The Mor transcription activator domain-containing protein from Clostridia posed a problem of mixed chemistry. Along its helices and loops, aliphatic and aromatic side chains lay among lysines and carboxylates, so a binder covering the nonpolar surface also had to accommodate charges that are costly to remove from water.

The target sequence was: MHKGGRMVKINLNDLVGAQRDIAEAIGIESYIKLCKIFGGDTVYIQKYSELLKIERNAEIKARYNGYNSSQLAREYDLSERYVRTICADSPDKQLSIFDNIE

The starting minibinder, 83 residues in four helices, was: SRERDRRILEFLEEIKENIGNVPPNEFVILFLIVQVLLGGDPKKKEEGYQILFRAMKSDSPEAKEEFRKLIEELIEIAKRRLS

Backbone model:
Amino acid sequence: MHKGGRMVKINLNDLVGAQRDIAEAIGIESYIKLCKIFGGDTVYIQKYSELLKIERNAEIKARYNGYNSSQLAREYDLSERYVRTICADSPDKQLSIFDNIE
Amino acid sequence: SRERDRRILEFLEEIKENIGNVPPNEFVILFLIVQVLLGGDPKKKEEGYQILFRAMKSDSPEAKEEFRKLIEELIEIAKRRLS
């Protein structure tokens, strides 16, 4: 009696082109989940450079103390004006996403 | 699509049940969900992404709590779309 049947019926050899490339990058199981959730739809994939920028700006905001924008500018190789811009639009501790629960 | 929003809701409910044990490669799906549900508001999308980044990098109670709140908000948005 054989037990432990798995429902993994798709492997990398079943995929070609960009679909195979994505499955290789994130793993076949995660690729199958993408297909189950988003299959047949158009979804924008964010540029990696934009993700890095968002992550960097989050680090800058978390480290900002009101007085250290020059130090942060040097550490991240940015202008101090840009660092001040990043920090000016999030002055409180509560995120705006939670303020628009309608 | 309605089917997409239903599948998103199912995934988010599973994440909610396992907040402390989200595999790292599952965060790619969460980034796409943030794009789908919050992409119409660039500021909210950026904040959602930042919460995901912090949750990936930190085990602190604060990072986990804001991650939980993000998941709960995304669930409510998906439910509203389905109603």

Nothing was measured in a laboratory: the structures and the effects of mutation were all computed predictions. Each design was made from, and compared with, the best one so far, called the reference. Mutations were always in the binder.

The first design was S1K+R7Y. At the binder's N terminus, S1 had hydrogen-bonded to target D41, while R7 in helix 1 had rested against target I37. Predicted affinity was lower. The binder could no longer be placed on the target with confidence, which left the new contacts unknown and neither mutation singled out.

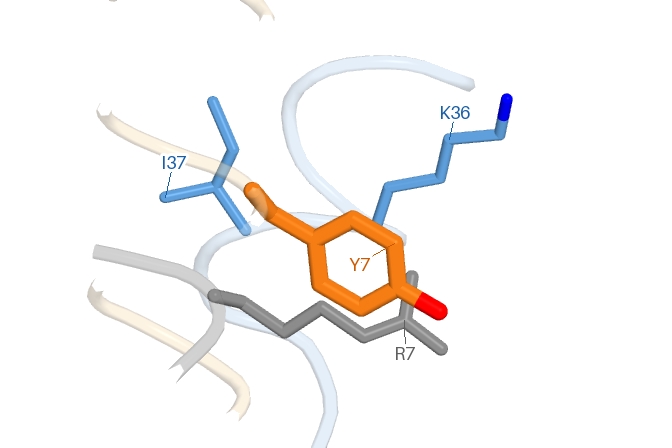
R7Y beside target K36 and I37, with the old side chain gray, the new one orange and the target's residues blue. Only one of the repeated predictions is pictured each time, with dashes for its possible hydrogen bonds; only those that persist from model to model count as bonds in the text.

E26G+E46Q replaced two glutamates: E26 in helix 2, which had formed a salt bridge with target K33, and E46 in helix 3, which had leaned on target I54. This design was predicted to bind more weakly, and its binding geometry was uncertain. Loss of the ion pair or glycine's tendency to loosen a helix could have contributed, although E46Q could not be excluded.

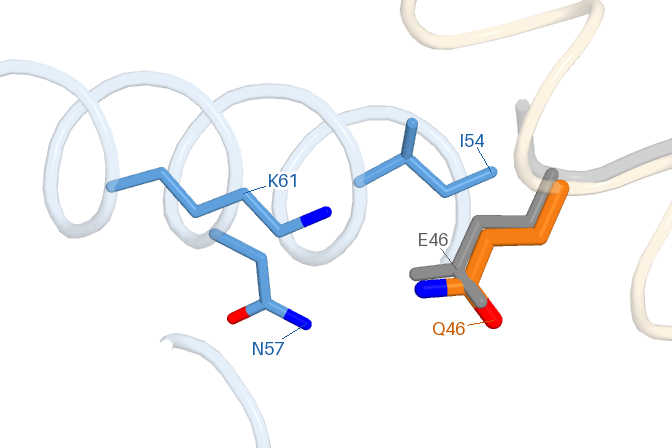
E46Q with target I54, N57 and K61.

E47N shortened and neutralized a helix 3 side chain that had touched target L95 and S96 and hydrogen-bonded to the S96 side chain and the backbone of S96 and I97. Predicted affinity was essentially unchanged. Asparagine only grazed target K61, so the glutamate's bonds to the target's C-terminal tail had probably been worth little more than the bonds to water they replaced.

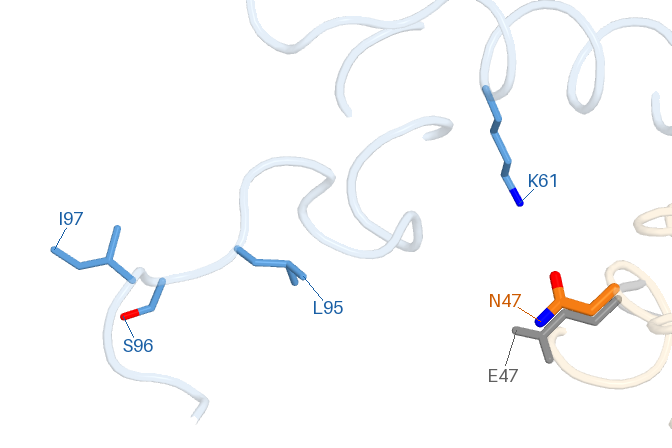
E47N with target K61, L95, S96 and I97.

In helix 4, K69W+E73Y put aromatic rings where K69 had met target F98 and E73 had met target I97. The modelled interface was about as good as before. Tryptophan kept the contact with target F98, and tyrosine reached target I97 and I101, but extra nonpolar surface against the tail apparently offered no net benefit.

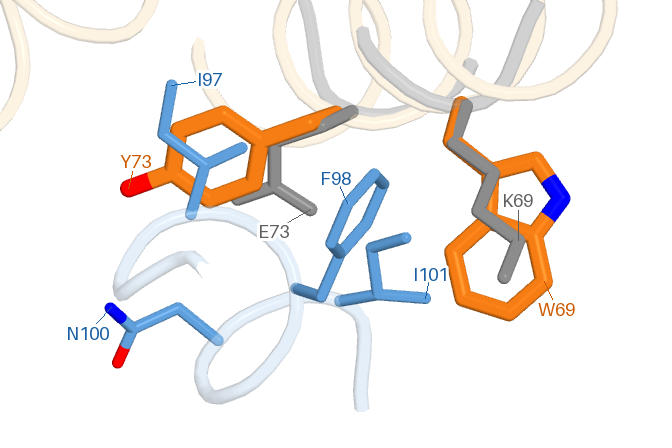
K69W and E73Y with target I97, F98, N100 and I101.

I33L+V36Q altered two helix 2 residues that had lightly touched target F38, with V36 also brushing target V43. The modelled interface deteriorated. Leucine lay more fully against target F38, glutamine made only glancing contacts, and binder S1, E47 and Y49 parted from target D41, L95 and L51, respectively. Either the new shape at position 33 or a polar amide beside the nonpolar patch may have unsettled the fit.

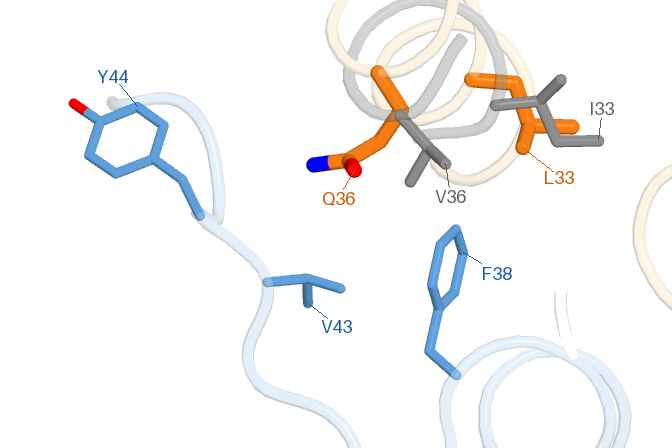
I33L and V36Q with target F38, V43 and Y44.

L70M+R80N concerned helix 4, where L70 had skimmed target I97 and F98 and R80 had had no lasting partner. Little changed in predicted affinity. Neither new residue engaged the target, and the contacts of binder E47 with target L95 and binder E73 with target I97 lapsed, again suggesting that the tail contributed little.

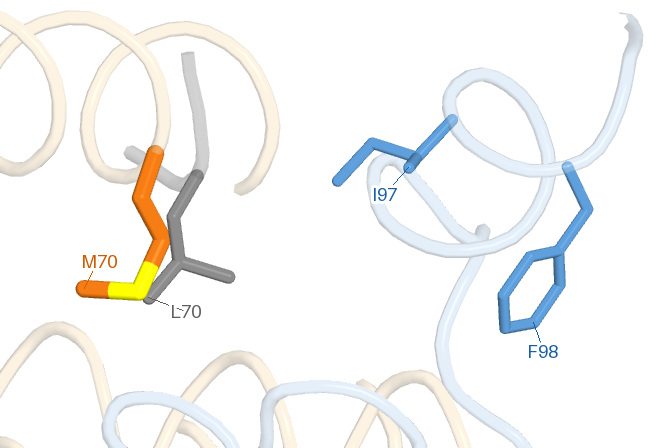
L70M with target I97 and F98.

F31Y+K44L changed F31 in helix 2, which had lain against target L51, and K44 in helix 3, a neighbor of target I97. The design was predicted to bind about as tightly as the reference. Tyrosine made no steady contact, whereas leucine touched target S96 and I97. The two effects may have been small, or may have cancelled.

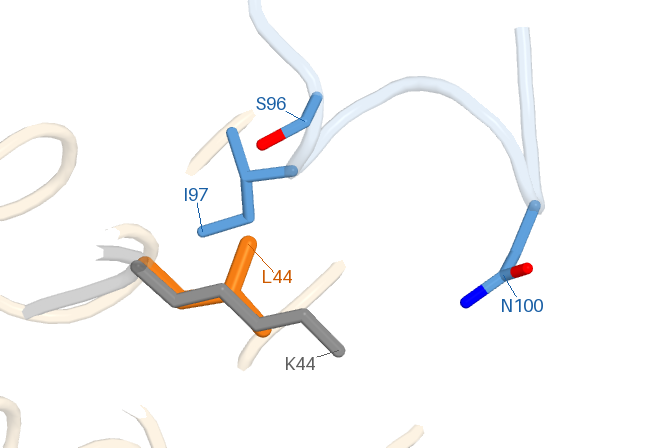
K44L with target S96, I97 and N100.

K57E reversed the charge of a helix 3 lysine that had formed a salt bridge with target E55. Predicted affinity stayed about level. Yet two carboxylates now stood close together, and binder F31 had left target L51. The contacts did not explain this tolerance.

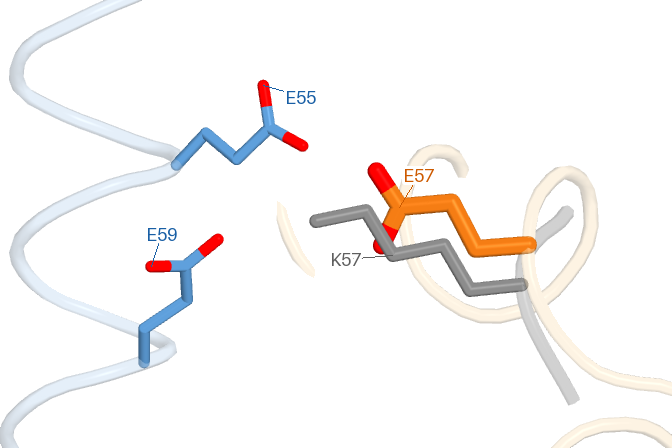
K57E with target E55 and E59.

I33L+R80Y combined a mutation at the edge of target F38 with one at a helix 4 position lacking stable contacts. Binding was predicted to be weaker. Leucine again settled on target F38, and the same three contacts were lost as with I33L+V36Q, although binder Q35 gained a hydrogen bond to the backbone of target Y44. The repetition suggested that moving the side chain's branch point shifted the binder, but I33L was never tested alone.

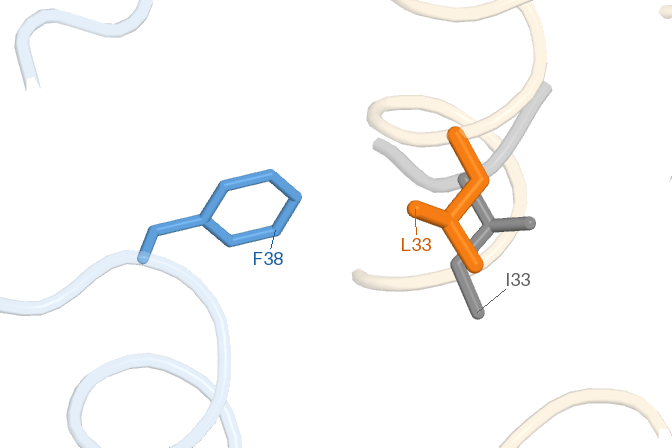
I33L with target F38.

In S1R+K43Y, the serine bonded to target D41 was exchanged along with a helix 3 lysine that had loosely approached target D89 and S96. The result was a lower predicted affinity. Neither replacement found a steady partner. Because the serine's hydrogen bond had vanished without penalty in F31Y+K44L, its loss seemed an insufficient explanation; removing a positive charge near target D89 may also have mattered.

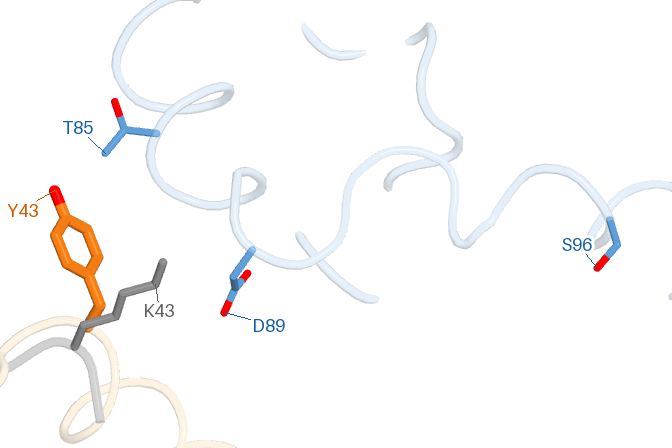
K43Y with target T85, D89 and S96.

Y49Q+Q50E, still made from the starting binder, changed adjacent residues of helix 3. Y49 had covered target L51 and I54, and Q50 had touched target I54 and A58. The modelled interface improved, and this design became the reference. Q49 stayed against target I54 and hydrogen-bonded to target Q46, while the new glutamate retained target A58 and formed a salt bridge with target K61. Binder K45 also paired with the target's own E50. Polar partnerships around a nonpolar center plausibly explained the gain, though the share of each mutation was unknown.

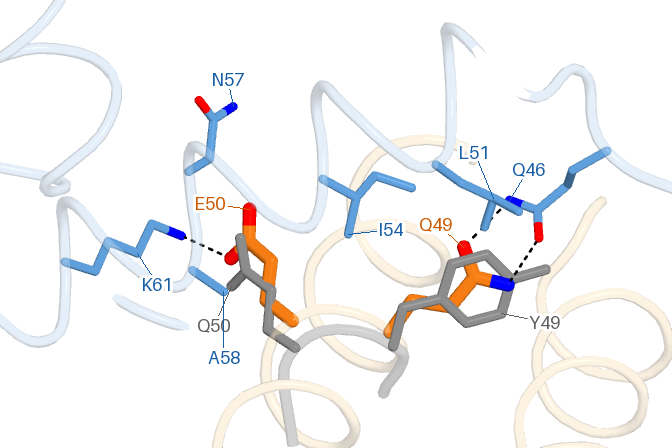
Y49Q and Q50E with target Q46, L51, I54, A58 and K61.

L32K+E50D placed a charge in helix 2 where L32 had rested on target F38, and shortened the glutamate that reached target A58 and K61. Predicted affinity was much lower, and no reliable arrangement of the complex emerged. Desolvating a lysine against a nonpolar patch would be costly, and aspartate might have fallen short of target K61, but both explanations remained conjecture.

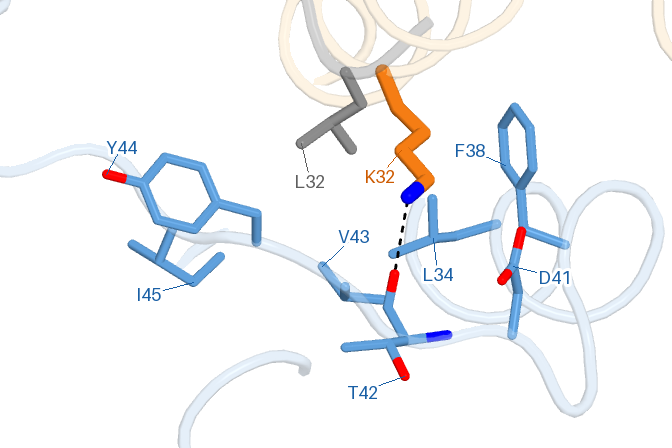
L32K with target L34, F38, V43 and I45.

R7K exchanged one cation for another where helix 1 met target I37. It made no appreciable difference to predicted binding. Lysine preserved the contact, presumably because either residue could offer a run of methylene groups to the isoleucine.

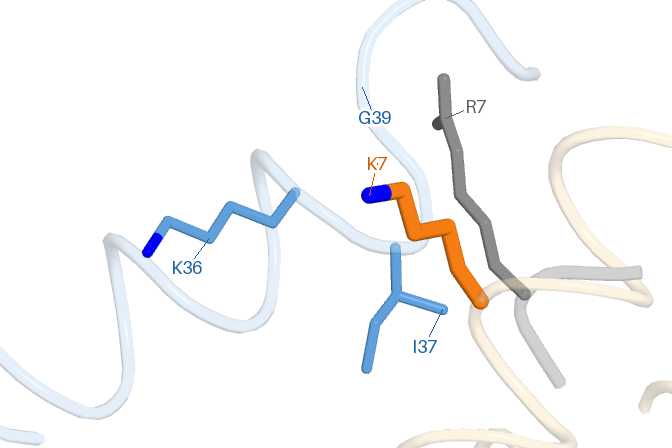
R7K with target K36, I37 and G39.

F53Y+E73Y introduced two tyrosines. In this reference, F53 in helix 3 had lain across target I54 and E55, and E73 had only brushed target I97 and F98. The modelled interface deteriorated sharply. Y53 hydrogen-bonded to target E55 and touched target A58 instead of I54, Y73 met target I97, and the bridge from binder K45 to target E50 broke. Since E73Y had been tolerated alongside K69W, the likelier cause was the hydroxyl at position 53 drawing the ring from its nonpolar seat.

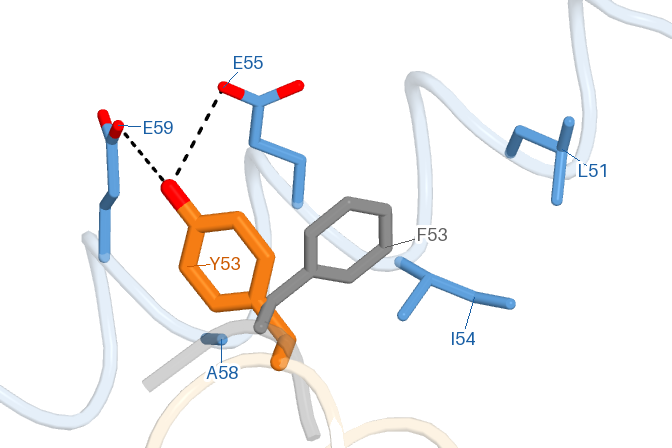
F53Y with target L51, I54, E55 and A58.

In helix 2, E26P+I29L replaced the glutamate paired with target K33 and an isoleucine lodged against target K33 and L34. This design was predicted to bind more weakly. Leucine kept both neighbors, but proline had no lasting contact, and binder R4 lost its salt bridge to target D41. As with the glycine variant, the missing carboxylate at position 26 was a reasonable suspect, though here too a second mutation was present.

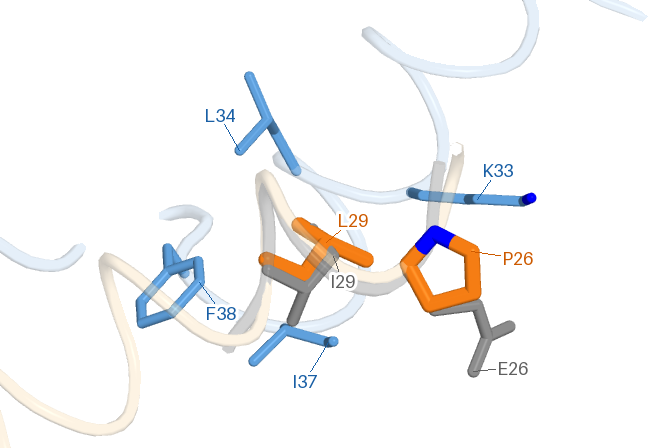
E26P and I29L with target K33, L34, I37 and F38.

V36I+K57I enlarged the valine bordering target F38 and removed the lysine paired with target E55. A much lower predicted affinity followed. I36 pressed against target F38, I57 had no steady partner, and binder K45 lost its salt bridge. Because K57E had been tolerated in the earlier reference, crowding at position 36 seemed more likely than loss of the lysine's charge, although a β-branched residue at 57 might also have disturbed helix 3.

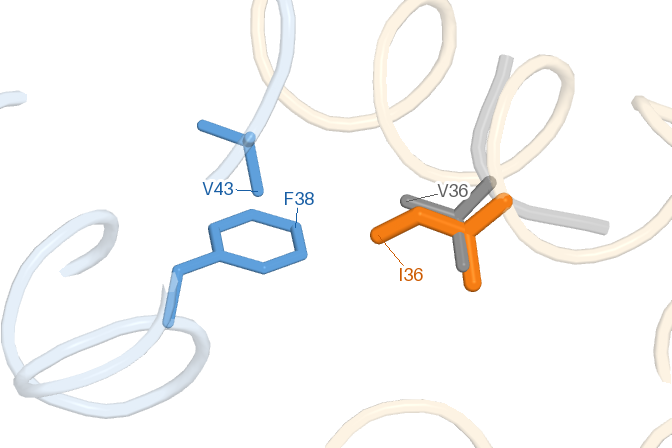
V36I with target F38 and V43.

K45V+Q49R changed two polar residues of helix 3: K45, paired with target E50, and Q49, which had bonded to target Q46 and touched target I54. The design was predicted to bind far more weakly, and its position on the target was too uncertain for contacts to be read. Valine could not have kept the salt bridge, and arginine may have been too long for the glutamine's place.

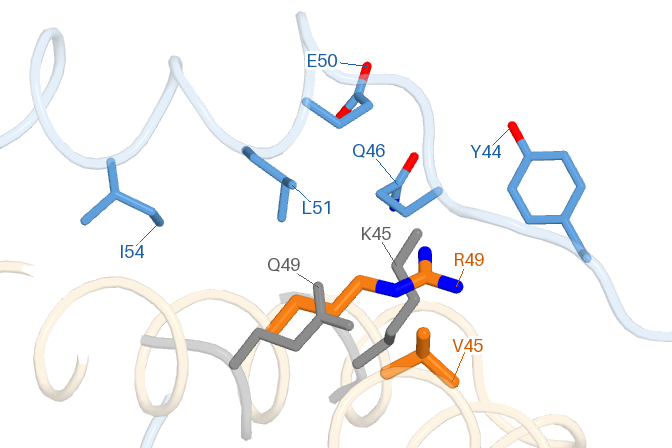
K45V and Q49R with target Y44, Q46, E50 and I54.

E47L put a nonpolar residue in place of the helix 3 glutamate that had touched target L95 and hydrogen-bonded to target S96 and I97. Predicted affinity was higher, and the mutation joined Y49Q+Q50E in the reference. Leucine lay against target D89, while binder R7 took over the salt bridge to target D41 from R4 and bonded to the backbone of target K36 and I37. Asparagine had removed the same charge without benefit, albeit in the starting binder, so leucine's hydrophobicity or preference for helices probably mattered.

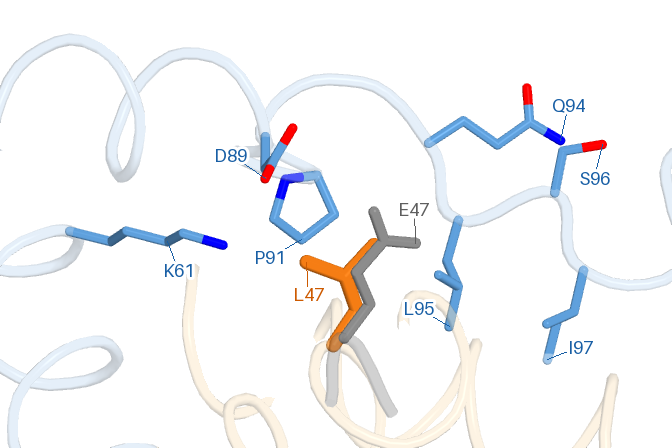
E47L with target D89, Q94, L95, S96 and I97.

N25G+E26D shortened two neighbors in helix 2, where N25 had hydrogen-bonded to target S30 and E26 had paired with target K33. The design was predicted to bind more tightly and became the reference. Glycine only skimmed target I26 and S30, but aspartate kept the salt bridge and bonded to target S30 through both backbone and side chain. Binder R4 also regained its bridge to target D41. Glycine may have made room for the shorter acid to serve both partners, although the mutations were not tested apart.

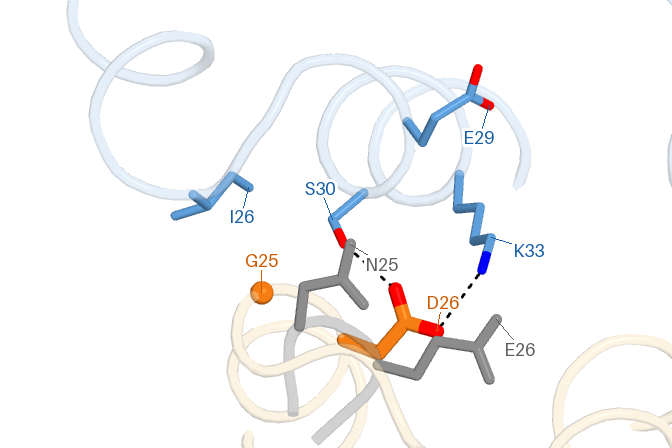
N25G and E26D with target I26, E29, S30 and K33.

The best design overall thus carried N25G+E26D+E47L+Y49Q+Q50E. Its interface was modelled with confidence, and its predicted affinity was much higher than that of the starting binder.

Its sequence was: SRERDRRILEFLEEIKENIGNVPPGDFVILFLIVQVLLGGDPKKKELGQEILFRAMKSDSPEAKEEFRKLIEELIEIAKRRLS

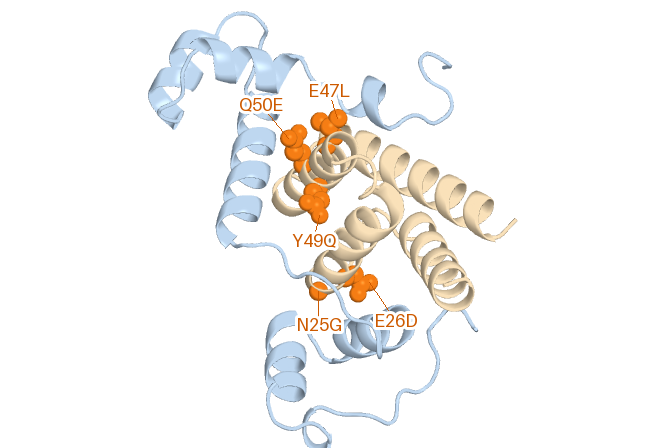
The whole final complex, with the target pale blue, the binder pale orange and the side chains that differ from the start as orange spheres.

The predictions favored two closely fitted nonpolar contacts, each edged with polar partners. In one, binder I8, F11, I29, L32, I33 and V36 covered target L34, I37 and F38. It was flanked by binder R4, paired with target D41, and by an acid at binder position 26, best as aspartate after glycine, for target S30 and K33. In the other, binder F53 lay on target L51 and I54, with a glutamine at binder position 49 for target Q46 and a glutamate at 50 for target K61. Leucine was preferred at position 47, where it finally rested on target Q94.

Aromatic residues facing the target's tail brought no predicted gain, and the salt bridge from binder K57 appeared dispensable. Judging from paired mutations, the predictions favored avoiding a charge at binder position 32, reshaped or larger residues at 33 and 36, a hydroxyl on the ring at 53, loss of the acid at 26, and disruption of the polar pairings at 45 and 49.